# Side-chain replacements in a nanobody designed against an HNH endonuclease

Target, an HNH endonuclease from Streptomycetaceae (possibly one domain of it): MKRPGNVLTAVLAAHGGRCACHGACGKTHTGDDERCNATHSAKNKPLLAAPQTPHASEVQNAAAPLAELRPWCWACWRDALAAERARVSEQRSQELADMQIDLFDIGTDTAA

Starting nanobody, numbered sequentially along the chain: EVQLVESGGGLVQAGGSLRLSCVASGITLRYNIVAWYRQPPGNERDWVATITPHSTDYADSVKGRFTVSRDNAKNTLYLQMNSLEPEDTATYYCWDVMRDIWGQGTLVTVSS

Modelled complex:
Amino acid sequence: MKRPGNVLTAVLAAHGGRCACHGACGKTHTGDDERCNATHSAKNKPLLAAPQTPHASEVQNAAAPLAELRPWCWACWRDALAAERARVSEQRSQELADMQIDLFDIGTDTAA
Amino acid sequence: EVQLVESGGGLVQAGGSLRLSCVASGITLRYNIVAWYRQPPGNERDWVATITPHSTDYADSVKGRFTVSRDNAKNTLYLQMNSLEPEDTATYYCWDVMRDIWGQGTLVTVSS
Repeated sequence: MKRPGNVLTAVLAAHGGRCACHGACGKTHTGDDERCNATHSAKNKPLLAAPQTPHASEVQNAAAPLAELRPWCWACWRDALAAERARVSEQRSQELADMQIDLFDIGTDTAA
Repeated sequence: EVQLVESGGGLVQAGGSLRLSCVASGITLRYNIVAWYRQPPGNERDWVATITPHSTDYADSVKGRFTVSRDNAKNTLYLQMNSLEPEDTATYYCWDVMRDIWGQGTLVTVSS
């Protein structure tokens, strides 16, 4: 079944017209409840319907069900996604480094 | 590097149709959020439409007349504009939301 013709309208109706970011973007928000103050403006600054928790994978974000979508301002979503991608990239690099360390740490008779 | 290049603008009579293209390089449009904006002469840029992996969303002023589509093989976004009115006269831009990159724009002039 196709999604509604305007998913953003459904998300705004369910969650209100204010960006849902509580700091996943890396900023300290000074608004009420430490949440971003950006509001939907259909004229020139529409919010985005995007997952409440960004995934590093574009495919996972695209597959998110309607119920998991929240309103985001463009800046917060961009930065939150970038932060999650950086976290995943660092985790992968650490895992690869740990695997290489295991190969070299098989005994004291192995050259470094 | 990411580039967006709009084309297809020109002079058209009221009631006519025009198709704009936004050719992307350096990104894969299928998984990205791209918006169409327009800047009427002497005015600010106005939101026209956004395509996301989840949906296509339109400003009320163009809903039913404009359609966004994507050709993944050509990595190109289209804006099909029908039933054009003189108030649709503007420079039209595509915008890569995540990277904050704008195209150079293409001028559409609708004569009465």

All structures and effects on binding described here were computed by a prediction model, and none was measured in the laboratory.

## Tyr31Ile

In the starting design, Tyr31Ile appeared inconsequential for predicted binding and was not kept. Tyr31, in CDR1, had rested against target Glu58 and Val59, whereas isoleucine reached only Glu58. The salt bridge from binder Asp46 to target Lys43 also disappeared. The aromatic ring was apparently dispensable.

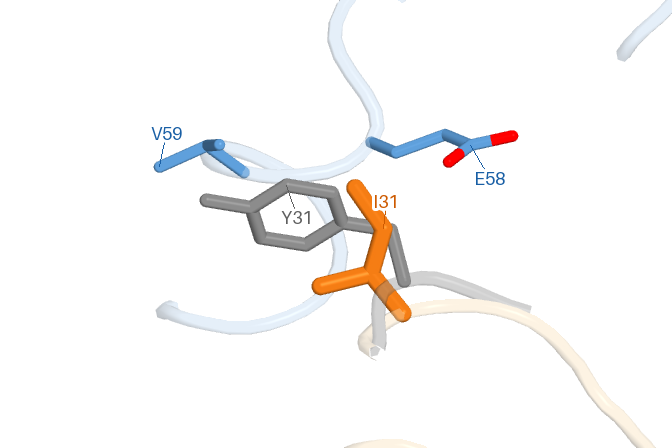
Tyr31Ile beside target Glu58 and Val59, with the old side chain in gray, the new one in orange and target residues in blue. Throughout, dashed lines are the polar contacts of just the one model drawn; only those that persist from model to model count as bonds in the text.

## Tyr31Asp

The Tyr31Asp mutant's predicted affinity decreased, and it was discarded. The model could not place it reliably on the target. A carboxylate beside the acidic target Glu58 may have been repelled where uncharged residues were tolerated.

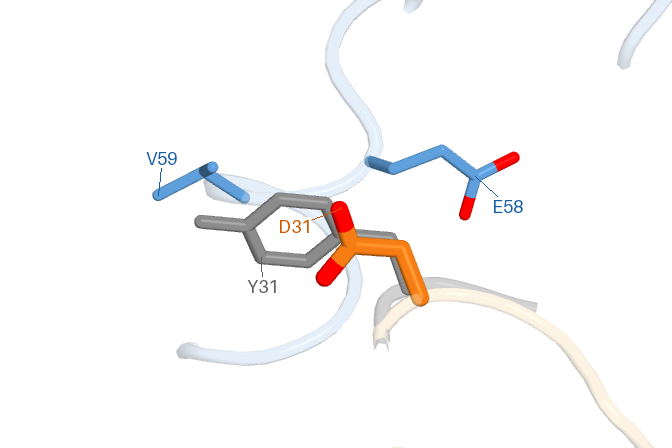
Tyr31Asp with target Glu58 and Val59.

## Asp57Asn

Asp57Asn was also predicted to hurt binding, so Asp57 stayed. This CDR2 residue had lain against target Leu8, but the mutant gave no dependable complex. Since the two side chains are similar in size, the carboxylate itself probably mattered.

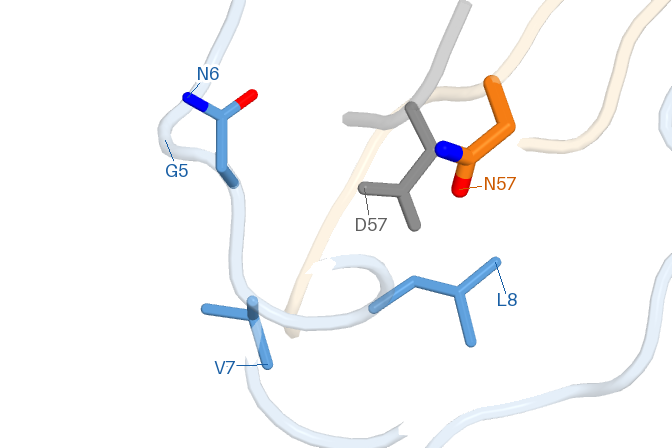
Asp57Asn with target Gly5, Asn6, Val7 and Leu8.

## His54Met

Placed in the starting design, His54Met appeared favorable to modelled binding, and this mutant became the best design so far. His54, in CDR2, had contacted target Arg3, Ala62, Ala64 and Leu69 and hydrogen-bonded to the backbone of Asn61 and Ala62. Met54 instead lay against target Ala50, Pro51, Asn61 and Trp77, while its backbone hydrogen-bonded to Arg3. The flexible, nonpolar chain seemed to reach a largely hydrophobic pocket, outweighing the lost histidine bonds and a lost contact between binder Met98 and target Leu81.

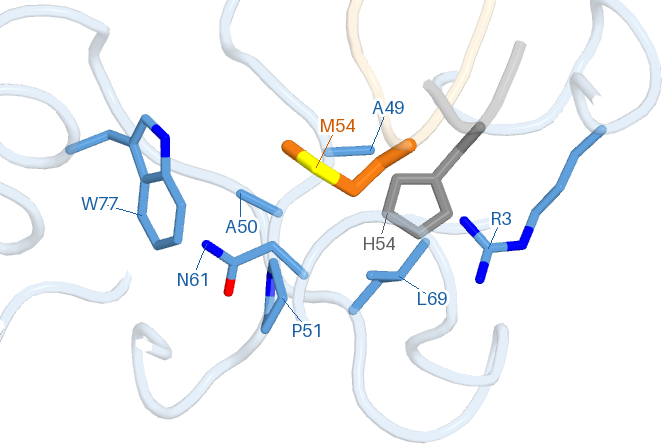
His54Met among target Arg3, Ala50, Pro51, Asn61, Leu69 and Trp77.

## Met98Asp

Computed affinity fell with Met98Asp, which was dropped. Met98, in CDR3, had packed against target Arg78, but aspartate only grazed Trp77 and Arg78 and formed no salt bridge. Binder Met54 also lost target Ala50 and Pro51. A long nonpolar chain apparently served better here than a complementary charge.

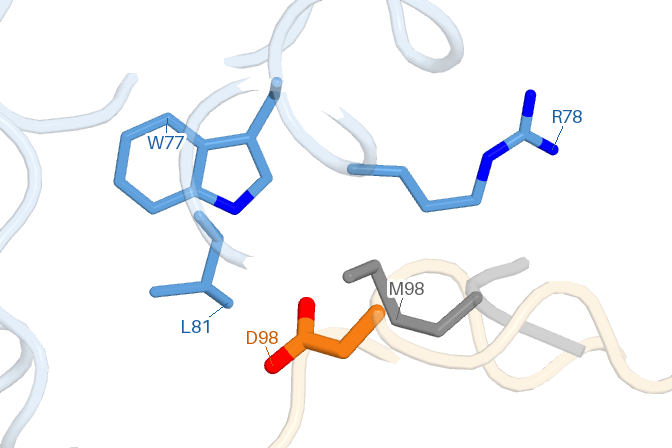
Met98Asp near target Trp77, Arg78 and Leu81.

## Val97Pro

Val97Pro seemed not to matter for predicted binding and was set aside. At this CDR3 position, proline met target Trp74 as valine had, although binder Ile33 lost contact with target Leu48. Either compact nonpolar residue seemed to suit the indole ring.

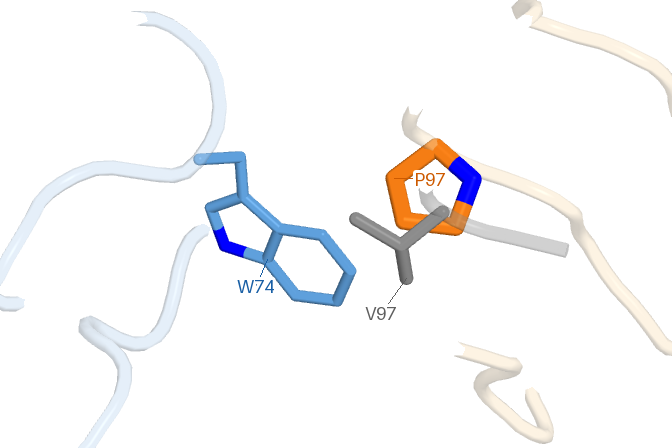
Val97Pro against target Trp74.

## Thr52Trp/Tyr58Gln

Added to the best design so far, Thr52Trp/Tyr58Gln appeared strongly unfavorable to predicted binding and was rejected. In CDR2, Thr52 had only brushed target Leu48, and Tyr58 had only brushed target Gly5. No trustworthy arrangement emerged for the mutant. Tryptophan may have been too bulky, but the effects of the two replacements could not be separated.

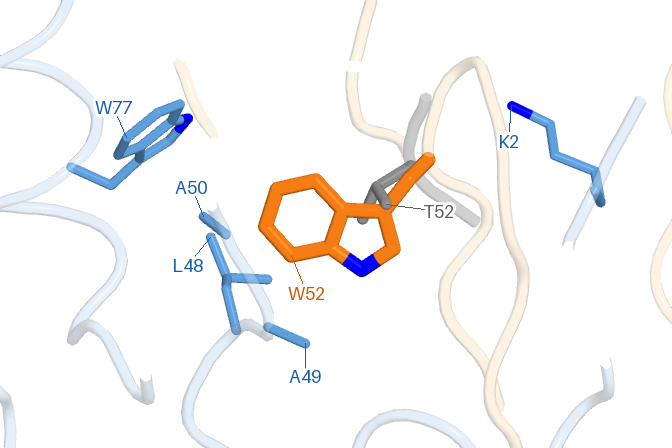
Thr52Trp, laid onto the earlier design's pose, with target Lys2, Leu48, Ala49, Ala50 and Trp77.

## Val97Tyr

The Val97Tyr mutant's modelled affinity decreased sharply, and valine was retained. Tyrosine kept the contact with target Trp74 and added target Leu48, so lost contacts did not explain the result. The large ring may have crowded a site that accommodated valine and proline.

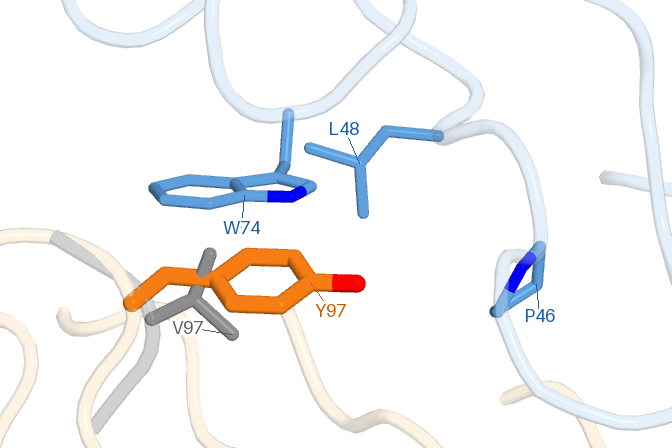
Val97Tyr with target Pro46, Leu48 and Trp74.

## Ser55Asn

Ser55Asn was predicted to weaken binding and was not adopted. Both residues at this CDR2 position rested on target Val7, leaving no evident cause. The larger amide may have fitted less well against that nonpolar side chain.

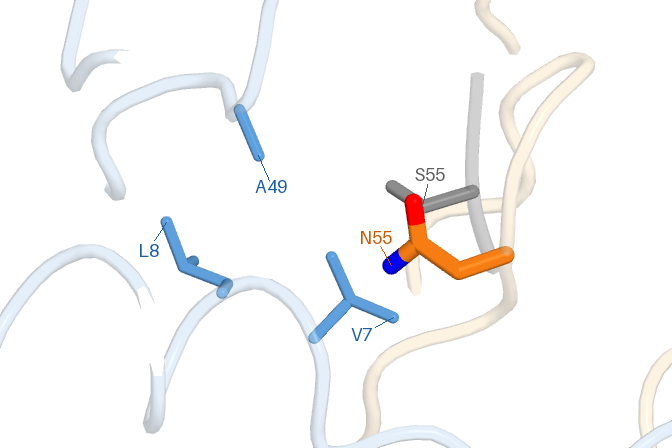
Ser55Asn beside target Val7, Leu8 and Ala49.

## Met98Asn

In the best design so far, Met98Asn appeared unfavorable to computed binding and was discarded. Asparagine gave up the packing on target Arg78, hydrogen-bonded to Trp77, touched Leu81 and made a backbone hydrogen bond to Arg85. The nanobody shifted, bringing its Tyr31 onto target Ala62 and its Arg99 into a salt bridge with target Glu58, but also near the like-charged target Arg85.

Meanwhile, framework Tyr37 lost its packing on target Asn44, and framework Asp46 and Trp47 lost their salt bridge and backbone hydrogen bond with target Lys43. The new contacts apparently did not compensate for this anchorage.

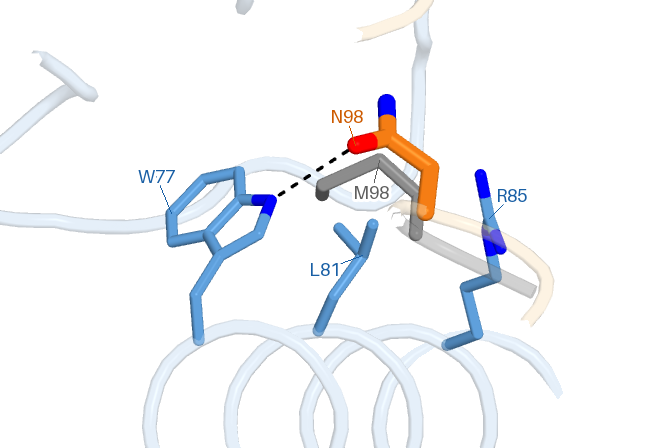
Met98Asn, with the old binder laid onto the new pose, near target Trp77, Leu81 and Arg85.

## Thr52Ser

Predicted affinity increased with Thr52Ser, which was carried forward alongside Met54. Serine, like threonine, scarcely reached target Leu48. The gains lay elsewhere, as binder Ala35 met target Trp74 and binder Met54 met Leu48. Removing a methyl group may have let the neighboring residues settle closer.

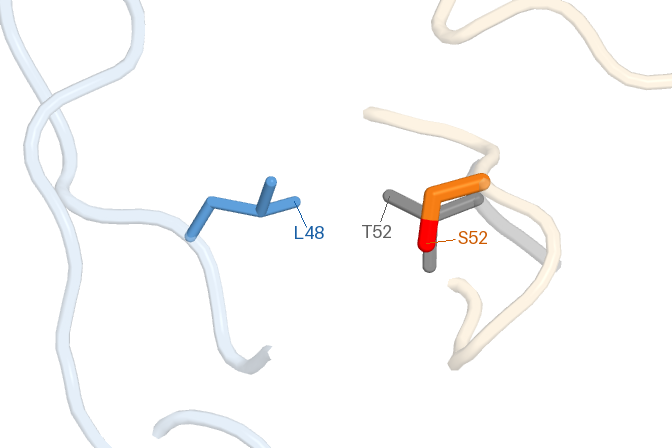
Thr52Ser near target Leu48.

## Met54Leu

Met54Leu was predicted to hurt binding severely, so methionine stayed. Leucine lost the pocket formed by target Leu48, Ala50, Pro51, Asn61 and Trp77, along with the backbone hydrogen bond to Arg3. It lay instead on target Ala62 and Leu69, as histidine had. New contacts from binder Met98 to target Trp77 and Leu81 did not offset this. Hydrophobicity alone seemed insufficient, and the pocket probably required a slender, unbranched chain.

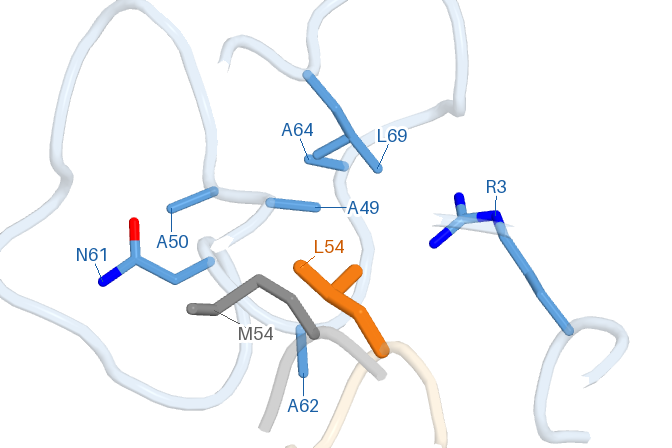
Met54Leu among target Arg3, Ala50, Asn61, Ala62 and Leu69.

## Tyr31Ala/Val97Pro

Introduced together, Tyr31Ala/Val97Pro appeared favorable to predicted binding, and the mutant became the best design so far. Ala31 retained only a faint contact with target Glu58, Pro97 took over valine's place on target Trp74, and binder Met98 gained Trp74. Val97Pro alone had been neutral in an earlier background, which hinted at a role for alanine, but Tyr31Ala was not tested separately.

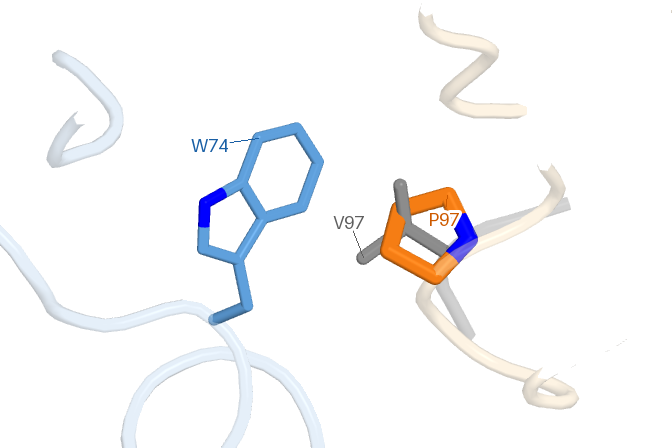
Val97Pro, from the Tyr31Ala/Val97Pro mutant, against target Trp74.

## Trp95Phe

The Trp95Phe mutant's computed affinity rose, making it the best design so far. Trp95, in CDR3, had touched target Trp74 in the starting design but no longer made any consistent contact. Phenylalanine restored that packing, perhaps because the smaller ring fitted more easily. Binder Ala31 also settled onto target Glu58, while a hydrogen bond from binder Lys63 to target Thr9 was lost.

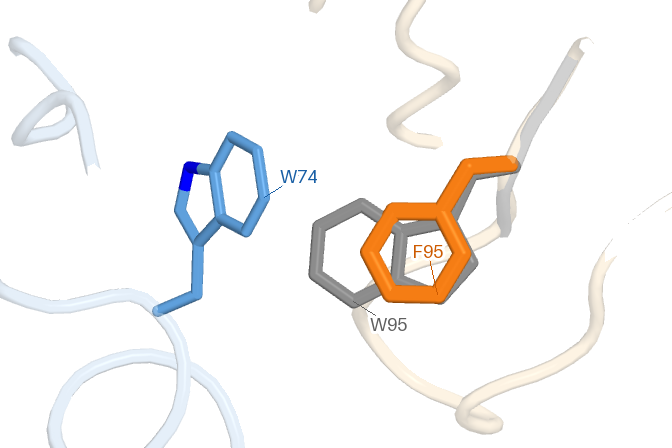
Trp95Phe against target Trp74.

## Thr50Val

Thr50Val was predicted to impair binding and was not kept. Thr50, in CDR2, had lightly touched target Pro46 and Trp74. Valine packed more firmly on Trp74, but binder Trp47 lost target Ala42. Exchanging the hydroxyl for a methyl group may have disturbed the adjacent framework contact.

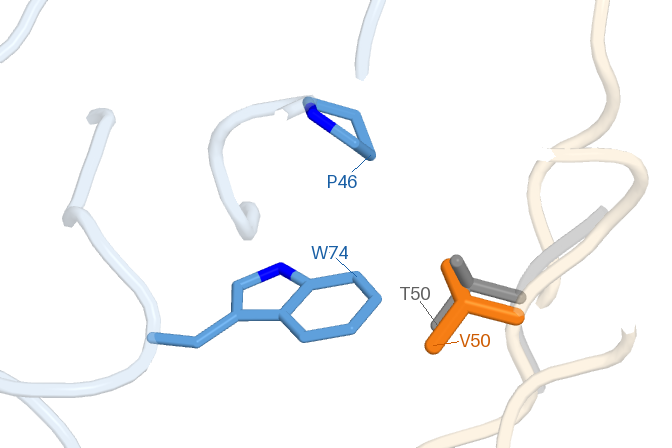
Thr50Val with target Pro46 and Trp74.

## Phe95Tyr

In the best design so far, Phe95Tyr appeared to have little bearing on modelled binding, and phenylalanine remained. Both rings lay against target Trp74, and the added hydroxyl brought no evident benefit or penalty.

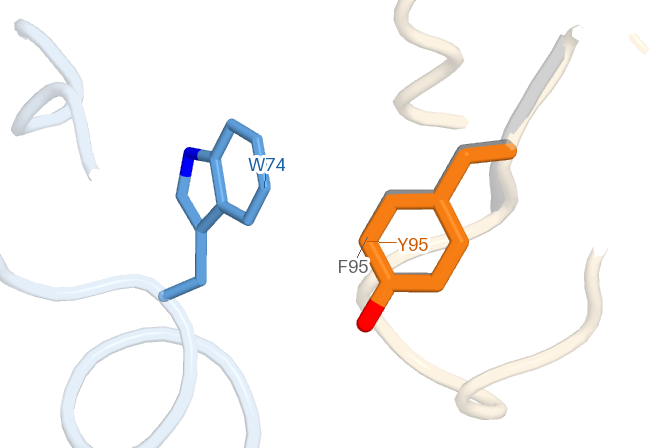
Phe95Tyr against target Trp74.

## Ala31Val

The Ala31Val mutant's predicted affinity was maintained, and alanine was retained. Valine contacted target Glu58 as alanine had, and binder Pro53 also reached Glu58. The site seemed to accept either small nonpolar residue.

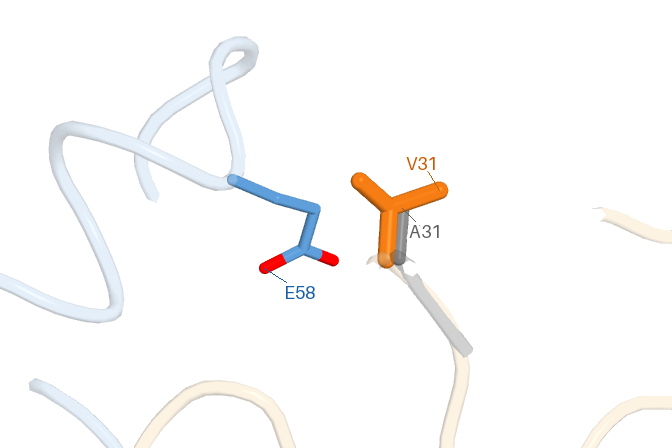
Ala31Val beside target Glu58.

## Pro97Val

Pro97Val seemed to make little difference to computed binding, so proline stayed. The restored valine still lay on target Trp74, and the hydrogen bond from binder Lys63 to target Thr9 returned. Proline's rigidity was thus apparently unnecessary.

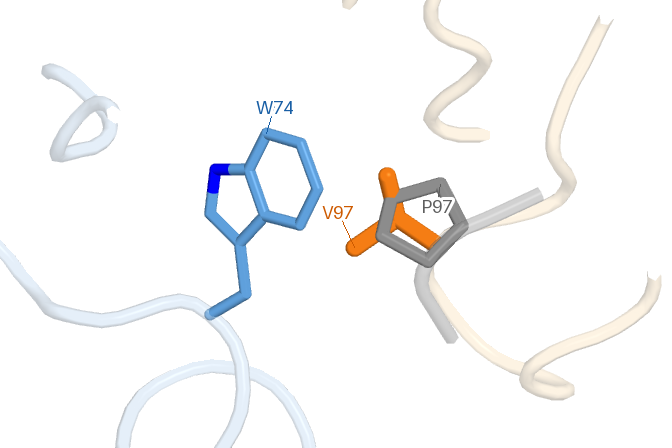
Pro97Val against target Trp74.

## The final design

The best design overall carried Tyr31Ala/Thr52Ser/His54Met/Trp95Phe/Val97Pro. It was predicted to bind far better than the starting nanobody, and its interface was modelled with confidence.

Final sequence: EVQLVESGGGLVQAGGSLRLSCVASGITLRANIVAWYRQPPGNERDWVATISPMSTDYADSVKGRFTVSRDNAKNTLYLQMNSLEPEDTATYYCFDPMRDIWGQGTLVTVSS

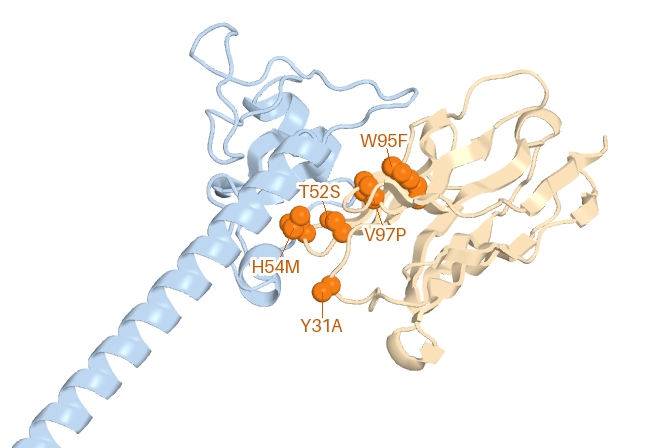
The final complex, with the target in pale blue, the binder in pale orange and side chains that differ from the start as orange spheres.

## What the predictions favored for this target

The predictions favored close nonpolar packing around target Trp74, supplied by binder Ala35, Tyr37, Phe95, Pro97 and Met98. Binder position 95 suited phenylalanine or tyrosine, and position 97 suited proline or valine. Methionine was preferred at position 98, where it also covered target Trp77 and Arg78, and at position 54, where it occupied the pocket lined by target Leu48, Ala50, Pro51, Asn61 and Trp77.

Small side chains were favored nearby, with serine at binder positions 52 and 55 and alanine or valine at 31. The preferred design also kept Thr50 and Asp57, whose hydrogen bonds to the backbone of target Val7 and Leu8 may explain the preference for a carboxylate. Framework Tyr37, Asp46 and Trp47 were never replaced, but held the target loop spanning Ala42 to Pro46.

The predictions disfavored aspartate facing target Glu58, leucine at binder position 54, tyrosine at 97, short polar residues at 98, asparagine at 55 or 57, valine at 50 and the Thr52Trp/Tyr58Gln pair. Added contacts did not reliably improve modelled binding, particularly when the Met54 pocket or the framework anchorage was lost.